# Mutations in an antibody Fv designed against gamma-glutamylcyclotransferase

The target is an archaeal gamma-glutamylcyclotransferase, or possibly one domain of it.

Target sequence: MKYGFIAYGNLKSEFNKKPLDEIHTVMKDVEKIAKKHDIEIKMYGIPYGVSEDFVVVYESDKGLVNYYNFGLEAILPYTNTRTNQVSIDPIM

Starting Fv, with each chain numbered sequentially: VH: EVQLQQSGPELEKPGASVKISCMASGYTLTIYEDNWVKQSNGKSLEWIGNIFTLKDKIRYNQKFKDKATLTVDKSSSTAYMQLKSLTSEDSAVYYCARTVLDLRTLDADYYWGQGTSVTVSS VL: DIVMTQSPATLSVTPGDRVSLSCRASQSIDKYLHWYQQKSHESPRLLIKYASESVIPSRFSGSGSGSDFTLSINSVEPEDVGVYYCQNRSELPVTFGSGTKLEIK

Here is the predicted structure of the unmutated complex.
């Protein structure tokens, strides 16, 4: 069974005075931690019409507890993020 | 890849203003910063400020916040820097430089314009 | 502001020499250090990002972290003449060292 997680977030305010290089490093670290927790990163985006800076879509075979543990290690240290869990039905 | 083309040399009188352009061409990614750098006497490099596409945040070096104004016209892919109240201390070569985050590879790429010479005469 | 100190100011070498250029930050910048080469009448050219990542395979290599960094050229060639700058990218404002001028004897 595949689970989807749609996460909208803002970088913590300490990044407002940092060059793009630190955001780049954060994204690489998140990718490594996602692999550690068997989380697949499906999409990055810049959402319009909402207050958040970014959106990320994740998939996992291992469900909500696994995503929560990933979030504690990879999401919470860097961002203020809200996440919606979704059921995934494949299209064709 | 991105190519940055800057406007040509400027010769100005003290007290005037000048606006330098930097036009980007090539494939455009959505997460980038457009930086401006001053090089005095062919040696001293100083960062002036940047515009970061995440919510179009503008950041200035405190030294230049009363001297320079940074803007962008996304429809023409052109960044601008205006220098006001010119003095001889503003005579320099000015570079635009873009830092781009490639979301496919999670790698950062760095591009520089050719430079724009500004000369302030008495 | 983070002050970047480069030494030596000028380095005169013979082709084929292995040389090292030093850069010291006034506080820890972790790995957020870039090295640039600037040849006469040209824009700066990025050689090394994040202290040790070569932009293209070359005779240039970078090492160090924290506050002490080194750019190494394993076999200097005549086309390497120019000024070499280190750049802090740990926090704003982005700051540069004063440069090391590389000359051929």
């Amino acid at each position: 069974m595949k689970y989807g997680f749609i996460a909208y977030g803002n970088l913590k305010s300490e990044f407002n005075k940092k060059p793009l290089d630190e955001i780049h490093t954060v994204m690489k670290d998140v990718e490594k931690i996602a692999k550690k927790h068997d989380i697949e990163i499906k999409m990055y985006g810049i959402p319009y019409g909402v207050s958040e800076d970014f959106v990320v879509v994740y998939e996992s075979d291992k469900g909500l507890v696994n995503y929560y543990n990933f979030g504690l290690e990879a999401i919470l240290p860097y961002t203020n993020t809200r996440t919606n869990q979704v059921s995934i039905d494949p299209i064709m | 890849e991105v190519q940055l083309q800057q406007s040509g040399p400027e010769l100005e009188k003290p007290g005037a203003s000048v606006k330098i352009s930097c036009m980007a061409s090539g494939y455009t990614l959505t997460i980038y910063e457009d930086n401006w750098v001053k090089q005095s006497n062919g040696k001293s490099l100083e960062w002036i400020g940047n515009i970061f596409t995440l919510k179009d945040k503008i950041r200035y070096n405190q030294k230049f916040k009363d001297k320079a104004t940074l803007t962008v016209d996304k429809s023409s892919s052109t960044a601008y820097m205006q220098l006001k109240s010119l003095t001889s201390e503003d005579s320099a070569v000015y570079y635009c430089a873009r830092t781009v985050l490639d979301l496919r590879t999670l790698d950062a790429d760095y591009y520089w314009g050719q430079g724009t010479s500004v000369t302030v005469s008495s | 502001d983070i002050v970047m100190t480069q030494s030596p100011a000028t380095l005169s070498v013979t082709p084929g020499d292995r040389v090292s250029l030093s850069c010291r930050a006034s506080q820890s910048i972790d790995k957020y250090l870039h090295w640039y080469q600037q040849k006469s009448h040209e824009s700066p050219r990025l050689l090394i990002k994040y202290a040790s990542e070569s932009v293209i395979p070359s005779r240039f290599s970078g090492s160090g972290s924290g506050s002490d960094f080194t750019l190494s050229i394993n076999s200097v060639e005549p086309e390497d003449v120019g000024v070499y700058y280190c750049q802090n990218r740990s926090e704003l404002p982005v700051t540069f060292g004063s440069g090391t001028k590389l000359e051929i004897k």

All structures and binding effects described here are computed predictions, not laboratory measurements.

## CDR-H2 and the region around target L20 and D21

The first variant combines H:R59Q with H:D107S and underperforms the starting design by a wide margin in silico. (H: and L: mark the binder's heavy and light chains; residues without a prefix belong to the target.) In CDR-H2, H:R59 hydrogen-bonds to the backbone of target N16 and K18, whereas H:D107 in CDR-H3 only grazes H24. The variant cannot be placed on the target with confidence, so its new contacts are unknown. Glutamine is shorter than arginine and uncharged, and may fail to reach the same backbone, but the two mutations cannot be judged separately. The starting design remains the incumbent, the best design so far and the parent of the next variant.

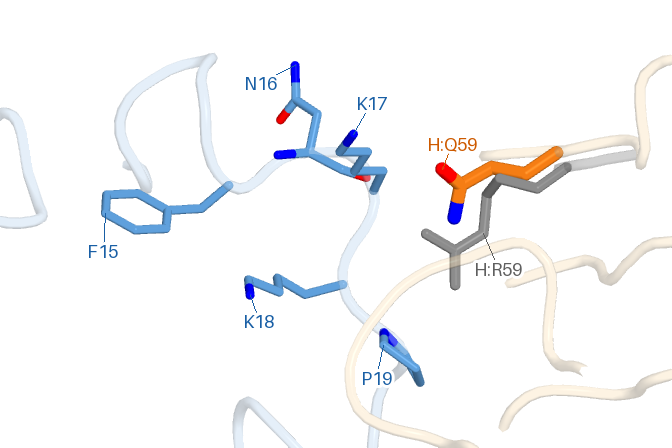
H:R59Q near target N16, K17 and K18, with the old side chain in gray, the new one in orange and target residues in blue. Each close-up shows one of several predicted models, with close polar atoms joined by dashes; some don't hold up in repeat predictions, and the text doesn't count them.

H:L54S gives a predicted loss and is not kept. This CDR-H2 leucine lies against target I46, in a loop, and D53, in a strand. No reliable pose emerges for the serine variant. A small, polar side chain would cover little of I46, so the loss of hydrophobic packing is a reasonable explanation.

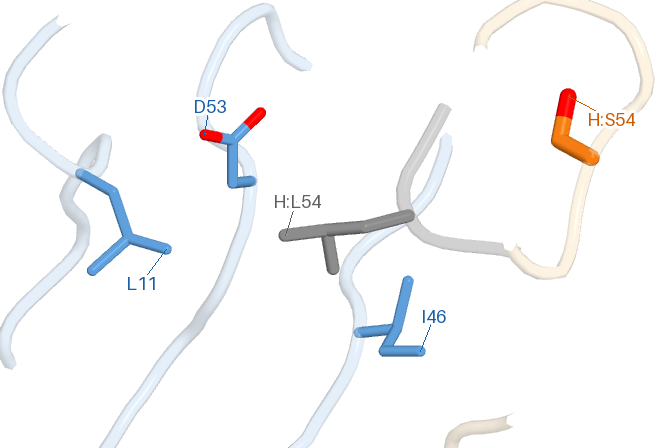
H:L54S, laid onto the earlier design's pose, with target L11, I46 and D53.

The pair H:T99I and L:Y50T is predicted to bind more weakly than the incumbent. H:T99 in CDR-H3 rests on target L20, while L:Y50 in CDR-L2 both packs against and hydrogen-bonds to D21 and H24. Isoleucine could crowd L20, or threonine could be too short to cover the surface beneath the tyrosine. The variant's binding mode is too uncertain to distinguish these possibilities, and both mutations are dropped.

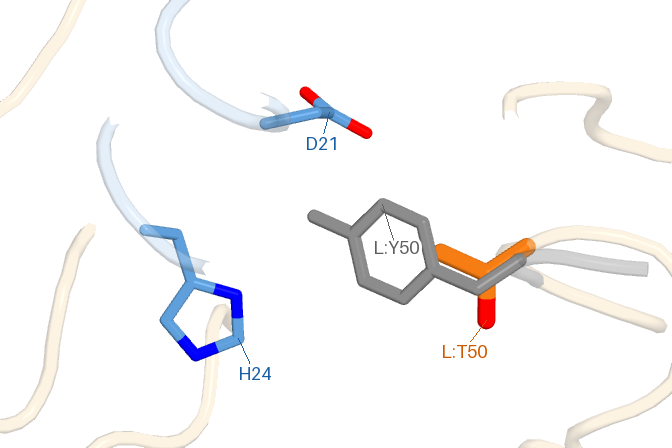
L:Y50T beside target D21 and H24.

Combining H:K55H with L:R89Y produces a large predicted loss. In the incumbent, H:K55 of CDR-H2 lies along the acidic target residues E52 and D53, and L:R89 of CDR-L3 packs against D21 and forms a salt bridge with it. Histidine is mostly neutral at physiological pH and tyrosine is uncharged, so the variant removes positive charge opposite two acidic sites. That may account for the result, although no dependable pose is available and neither mutation is isolated.

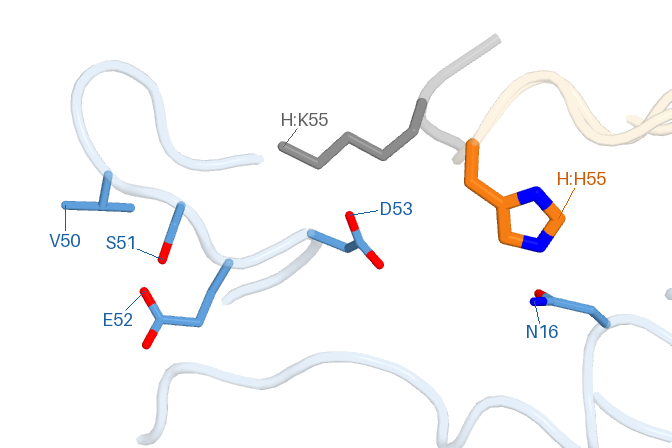
H:K55H with target N16 and the V50 to D53 segment.

## The K17 to P19 segment and the I46 patch

L:L92W underperforms in silico, leaving the incumbent in place. L:L92 in CDR-L3 packs along target K17, K18 and P19, where a short helix gives way to a loop, and its backbone hydrogen-bonds to the backbone of K17. Tryptophan has the same main-chain groups, but its large, rigid ring may keep the two backbones apart. This is an inference, since the variant's position on the target is unresolved.

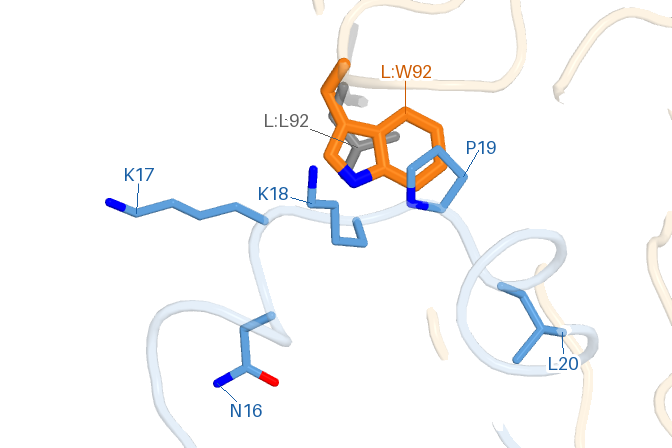
L:L92W alongside target N16 to L20.

With H:L54H, the Fv is predicted to bind more weakly, and the leucine stays. The model offers no trustworthy arrangement to compare with the original packing on target I46 and D53. Histidine restores much of the bulk that serine lacked, but it is flat and polar. Together, the two substitutions suggest that this patch prefers an aliphatic side chain and that volume alone is insufficient.

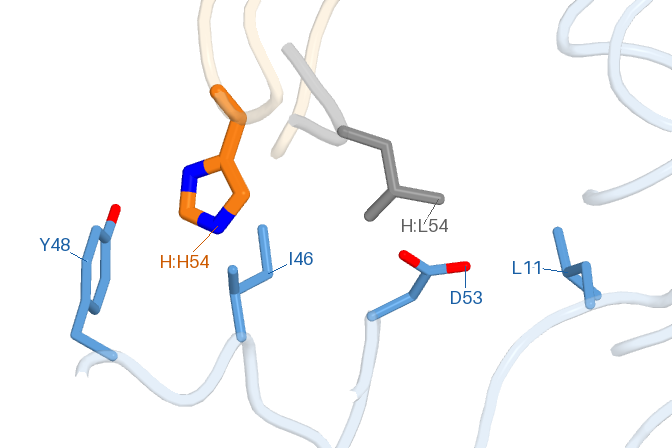
H:L54H, superimposed on the earlier design's pose, near target L11, I46, Y48 and D53.

L:R89F, made alone, is predicted to bind far more weakly and is discarded. Phenylalanine cannot reproduce the arginine's salt bridge to target D21, and the variant does not settle into a credible complex. Burying a carboxylate without a compensating partner is generally costly, which probably matters here. The result also suggests that L:R89Y could have caused much of the earlier large loss, leaving the effect of H:K55H undetermined.

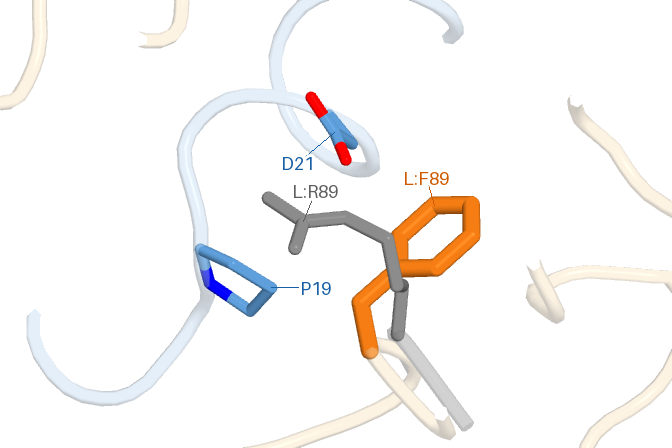
L:R89F facing target P19 and D21.

A predicted loss follows from L:L92S, so the incumbent is unchanged. Serine could in principle keep the backbone hydrogen bond to target K17, but it offers little surface to P19 or to the methylene groups of K17 and K18. Its actual contacts cannot be assigned. With both a larger and a smaller residue faring worse, the size and shape of leucine appear well matched to this site.

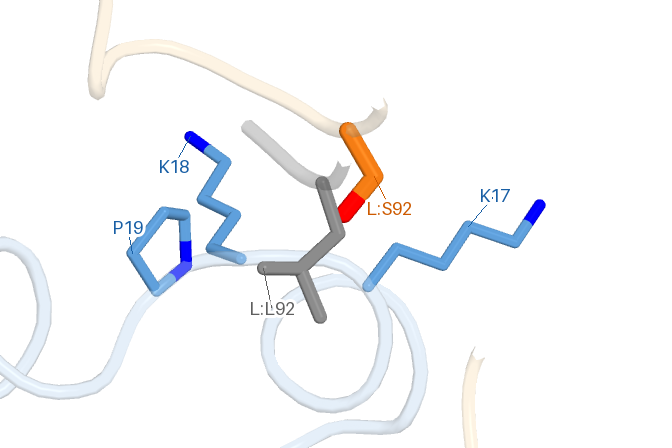
L:L92S next to target K17, K18 and P19.

The double variant L:S90A with L:L92F underperforms heavily in silico and is set aside. L:S90, also in CDR-L3, makes only marginal contact with target K18, P19 and E22, whereas L:L92 is closely packed on K17 to P19. The modelled complex is again unreliable. A poor fit for phenylalanine would agree with the tryptophan result, but removal of the serine hydroxyl may contribute, and the loss cannot be divided between them.

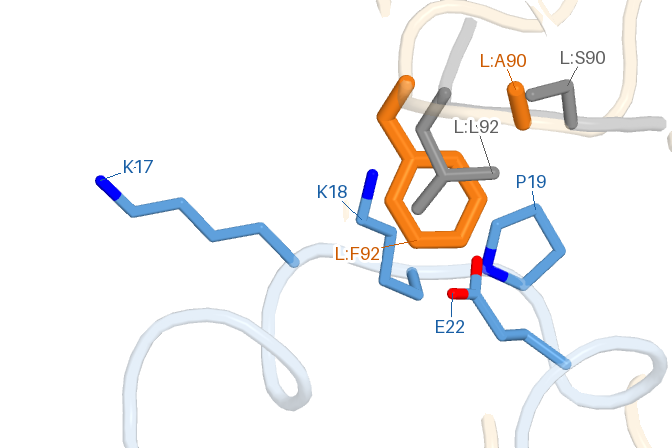
L:L92F and L:S90A with target K17, K18, P19 and E22.

## The light chain along the D21 to H24 helix face

L:Y50L outperforms the incumbent in silico and replaces it. The tyrosine packs on target D21 and H24 and hydrogen-bonds to both, while the leucine only brushes them. The contacts therefore do not explain the gain. They do indicate that the tyrosine's hydrogen bonds are dispensable in this background, so their removal is unlikely to be the whole reason for the loss in the variant carrying L:Y50T.

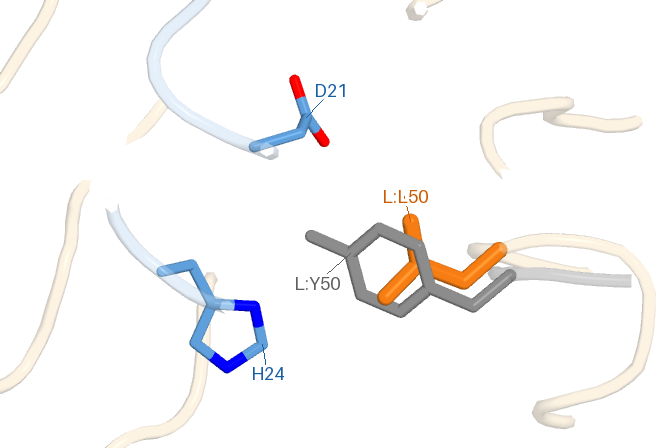
L:Y50L opposite target D21 and H24.

Adding L:S90L brings a predicted gain, and the design carrying both L:L50 and L:L90 becomes the incumbent. Like the serine, the leucine stays at the fringe of target K18, P19 and E22. Elsewhere, H:I31 in CDR-H1 loses its packing on I46. No new target contact accounts for the improvement; the larger side chain may instead help to support CDR-L3. The serine hydroxyl is evidently not required, which makes its removal a less likely cause of the loss in the L:S90A and L:L92F variant.

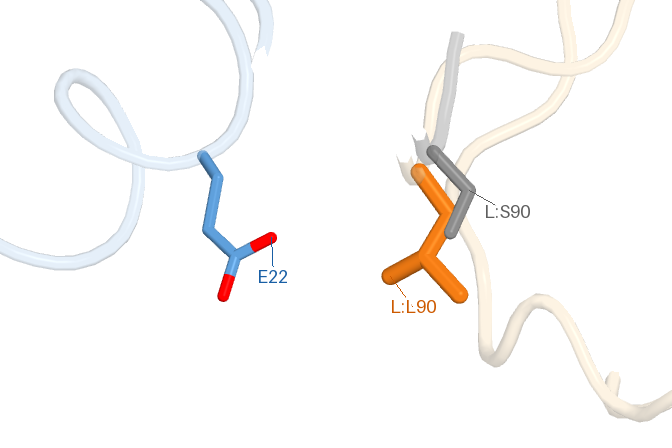
L:S90L near target E22.

## The heavy-chain loops and their light-chain neighbors

H:R59Y is predicted to bind more weakly than the new incumbent and is not retained. The arginine's hydrogen bonds to the backbone of target N16 and K18 give way to a glancing tyrosine contact with N16 and K17. Nearby, H:K55 loses its hydrogen bonds to the backbone of V50 and E52 and its packing on S51, and H:E33 in CDR-H1 comes close to the like-charged D21. New packing of H:L101 on M27 and of H:L106 on Y44 apparently does not compensate. In keeping with the glutamine-containing variant, a long, cationic hydrogen-bond donor seems to suit position 59, perhaps because it helps to seat all of CDR-H2.

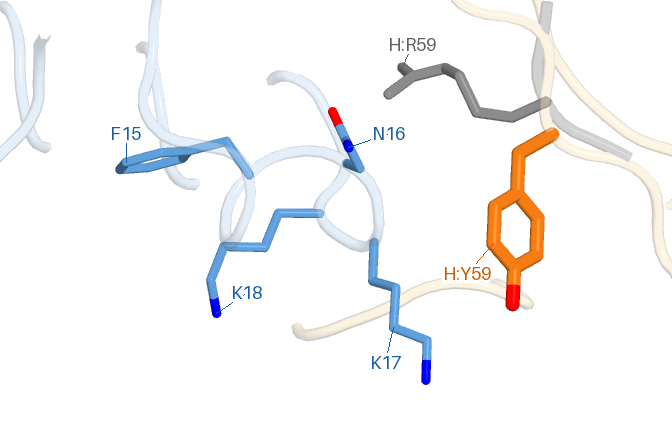
H:R59Y close to target F15, N16, K17 and K18.

H:A108Y together with L:E91N performs about as well as the incumbent in silico, and neither is carried forward. In CDR-H3, the tyrosine keeps the alanine's packing on target H24 and adds a hydrogen bond to D21. In CDR-L3, the asparagine hydrogen-bonds to K18, where the glutamate only skims K17 to P19. H:K57 also gains a hydrogen bond to N16. However, H:Y110 loses its hydrogen bond to D21, and H:K55 no longer packs on S51. One tyrosine thus takes over from another at D21, and the gains and losses may simply cancel.

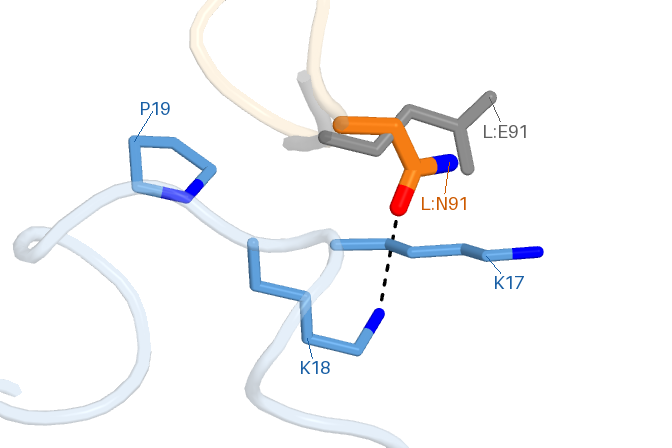
L:E91N with target K17, K18 and P19.

H:L103M leaves predicted binding essentially unchanged, and the incumbent keeps its leucine. Both side chains reach from CDR-H3 to pack on target M27, in the helix, and Y44, in a strand. Leucine and methionine are nonpolar and similar in volume, so this patch seems to accept either without rewarding the extra flexibility of methionine.

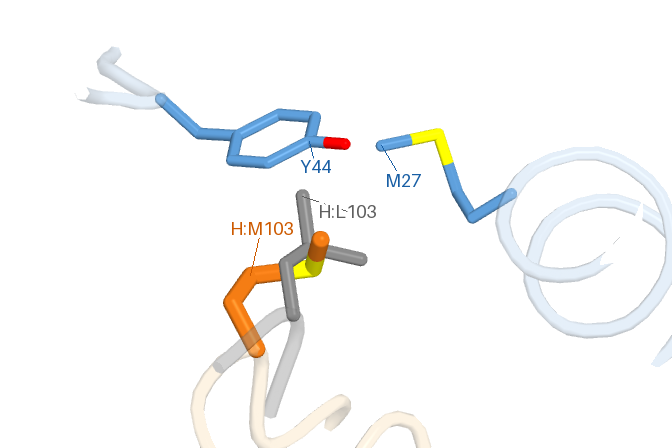
H:L103M against target M27 and Y44.

The variant with H:A108I and the reversion L:L50Y is predicted to bind more tightly and becomes the incumbent. Isoleucine extends the alanine's packing on target H24 to include D21. The restored tyrosine, replacing a leucine that hardly engages the helix, packs on both residues and hydrogen-bonds to H24 and the backbone of D21. H:Y110 gains packing on D21, while H:R59 loses its hydrogen bond to the K18 backbone. Fuller enclosure of D21 and H24 is a plausible source of the gain, but neither mutation can be credited alone. Since leucine earlier outperformed tyrosine at light-chain position 50, either the preference depends on the surrounding residues or the isoleucine outweighs a cost of the reversion.

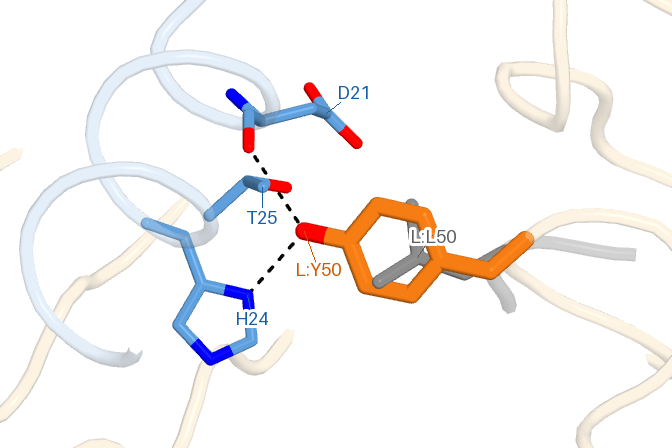
L:L50Y beside target D21, H24 and T25.

H:L29F makes no appreciable difference in silico and is not adopted. Neither leucine nor phenylalanine at this CDR-H1 position holds a persistent contact with the target. H:L106 picks up packing on target Y44, without a discernible benefit. The neutral outcome is consistent with a position that lies outside the binding surface.

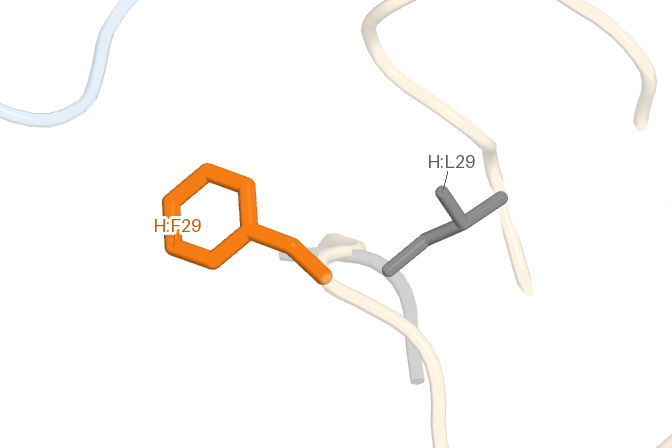
H:L29F, with no target residue near enough to be drawn.

## The resulting interface

The best design overall is the incumbent formed by H:A108I and L:L50Y. Because light-chain position 50 has returned to tyrosine, it differs from the start only by H:A108I and L:S90L. It is predicted to bind far more tightly than the starting Fv, and its interface is modelled with confidence.

Final Fv: VH: EVQLQQSGPELEKPGASVKISCMASGYTLTIYEDNWVKQSNGKSLEWIGNIFTLKDKIRYNQKFKDKATLTVDKSSSTAYMQLKSLTSEDSAVYYCARTVLDLRTLDIDYYWGQGTSVTVSS VL: DIVMTQSPATLSVTPGDRVSLSCRASQSIDKYLHWYQQKSHESPRLLIKYASESVIPSRFSGSGSGSDFTLSINSVEPEDVGVYYCQNRLELPVTFGSGTKLEIK

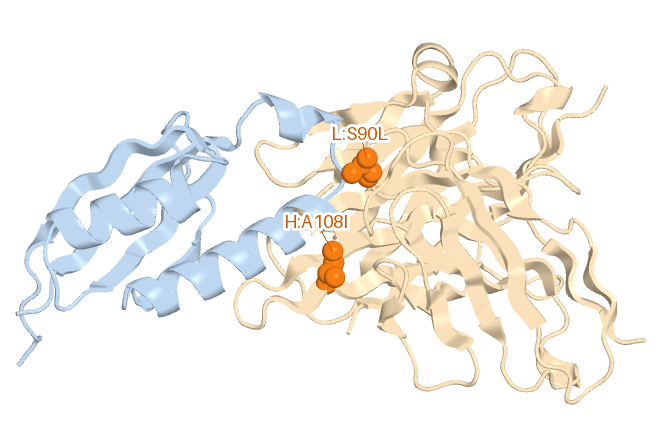
The whole final complex, with the target in pale blue, the binder in pale orange and the side chains that differ from the start as orange spheres.

The predictions favor a binder that encloses the target helix running from L20 to E31, with a positive charge opposite D21. L:R89 supplies that salt bridge, and both variants with an aromatic residue in its place show large predicted losses. H:I108, H:Y110, L:Y32 and L:Y50 also surround D21, with L:Y32 hydrogen-bonding to T25. Target L20 is covered by H:I31, H:E33, H:F52, H:T99 and H:L101, and H:L106 lies along M27, K28 and E31 while its backbone hydrogen-bonds to H24. Of the residues in these last two contacts, only H:T99 is varied, and only in a pair, so their roles rest on the modelled structure.

Around this center, the predictions favor medium-sized aliphatic side chains: leucine at H:54 against I46, leucine at L:92 against K17 to P19, and leucine or methionine at H:103 against Y44. Leucine is also favored at L:90, despite little target contact. Isoleucine at H:108 is supported only in combination with tyrosine at L:50, a position that also accepts leucine. Long, basic side chains appear to suit the exposed target backbone, with H:R59 reaching N16 and, on less direct evidence, H:K55 reaching V50 and E52.

The changes to avoid, according to these predictions, are removing the arginine at L:89 or H:59, placing serine or histidine at H:54, and placing serine or a bulky aromatic at L:92. An added hydrogen bond need not improve predicted binding, particularly when it displaces one already made to the same target residue.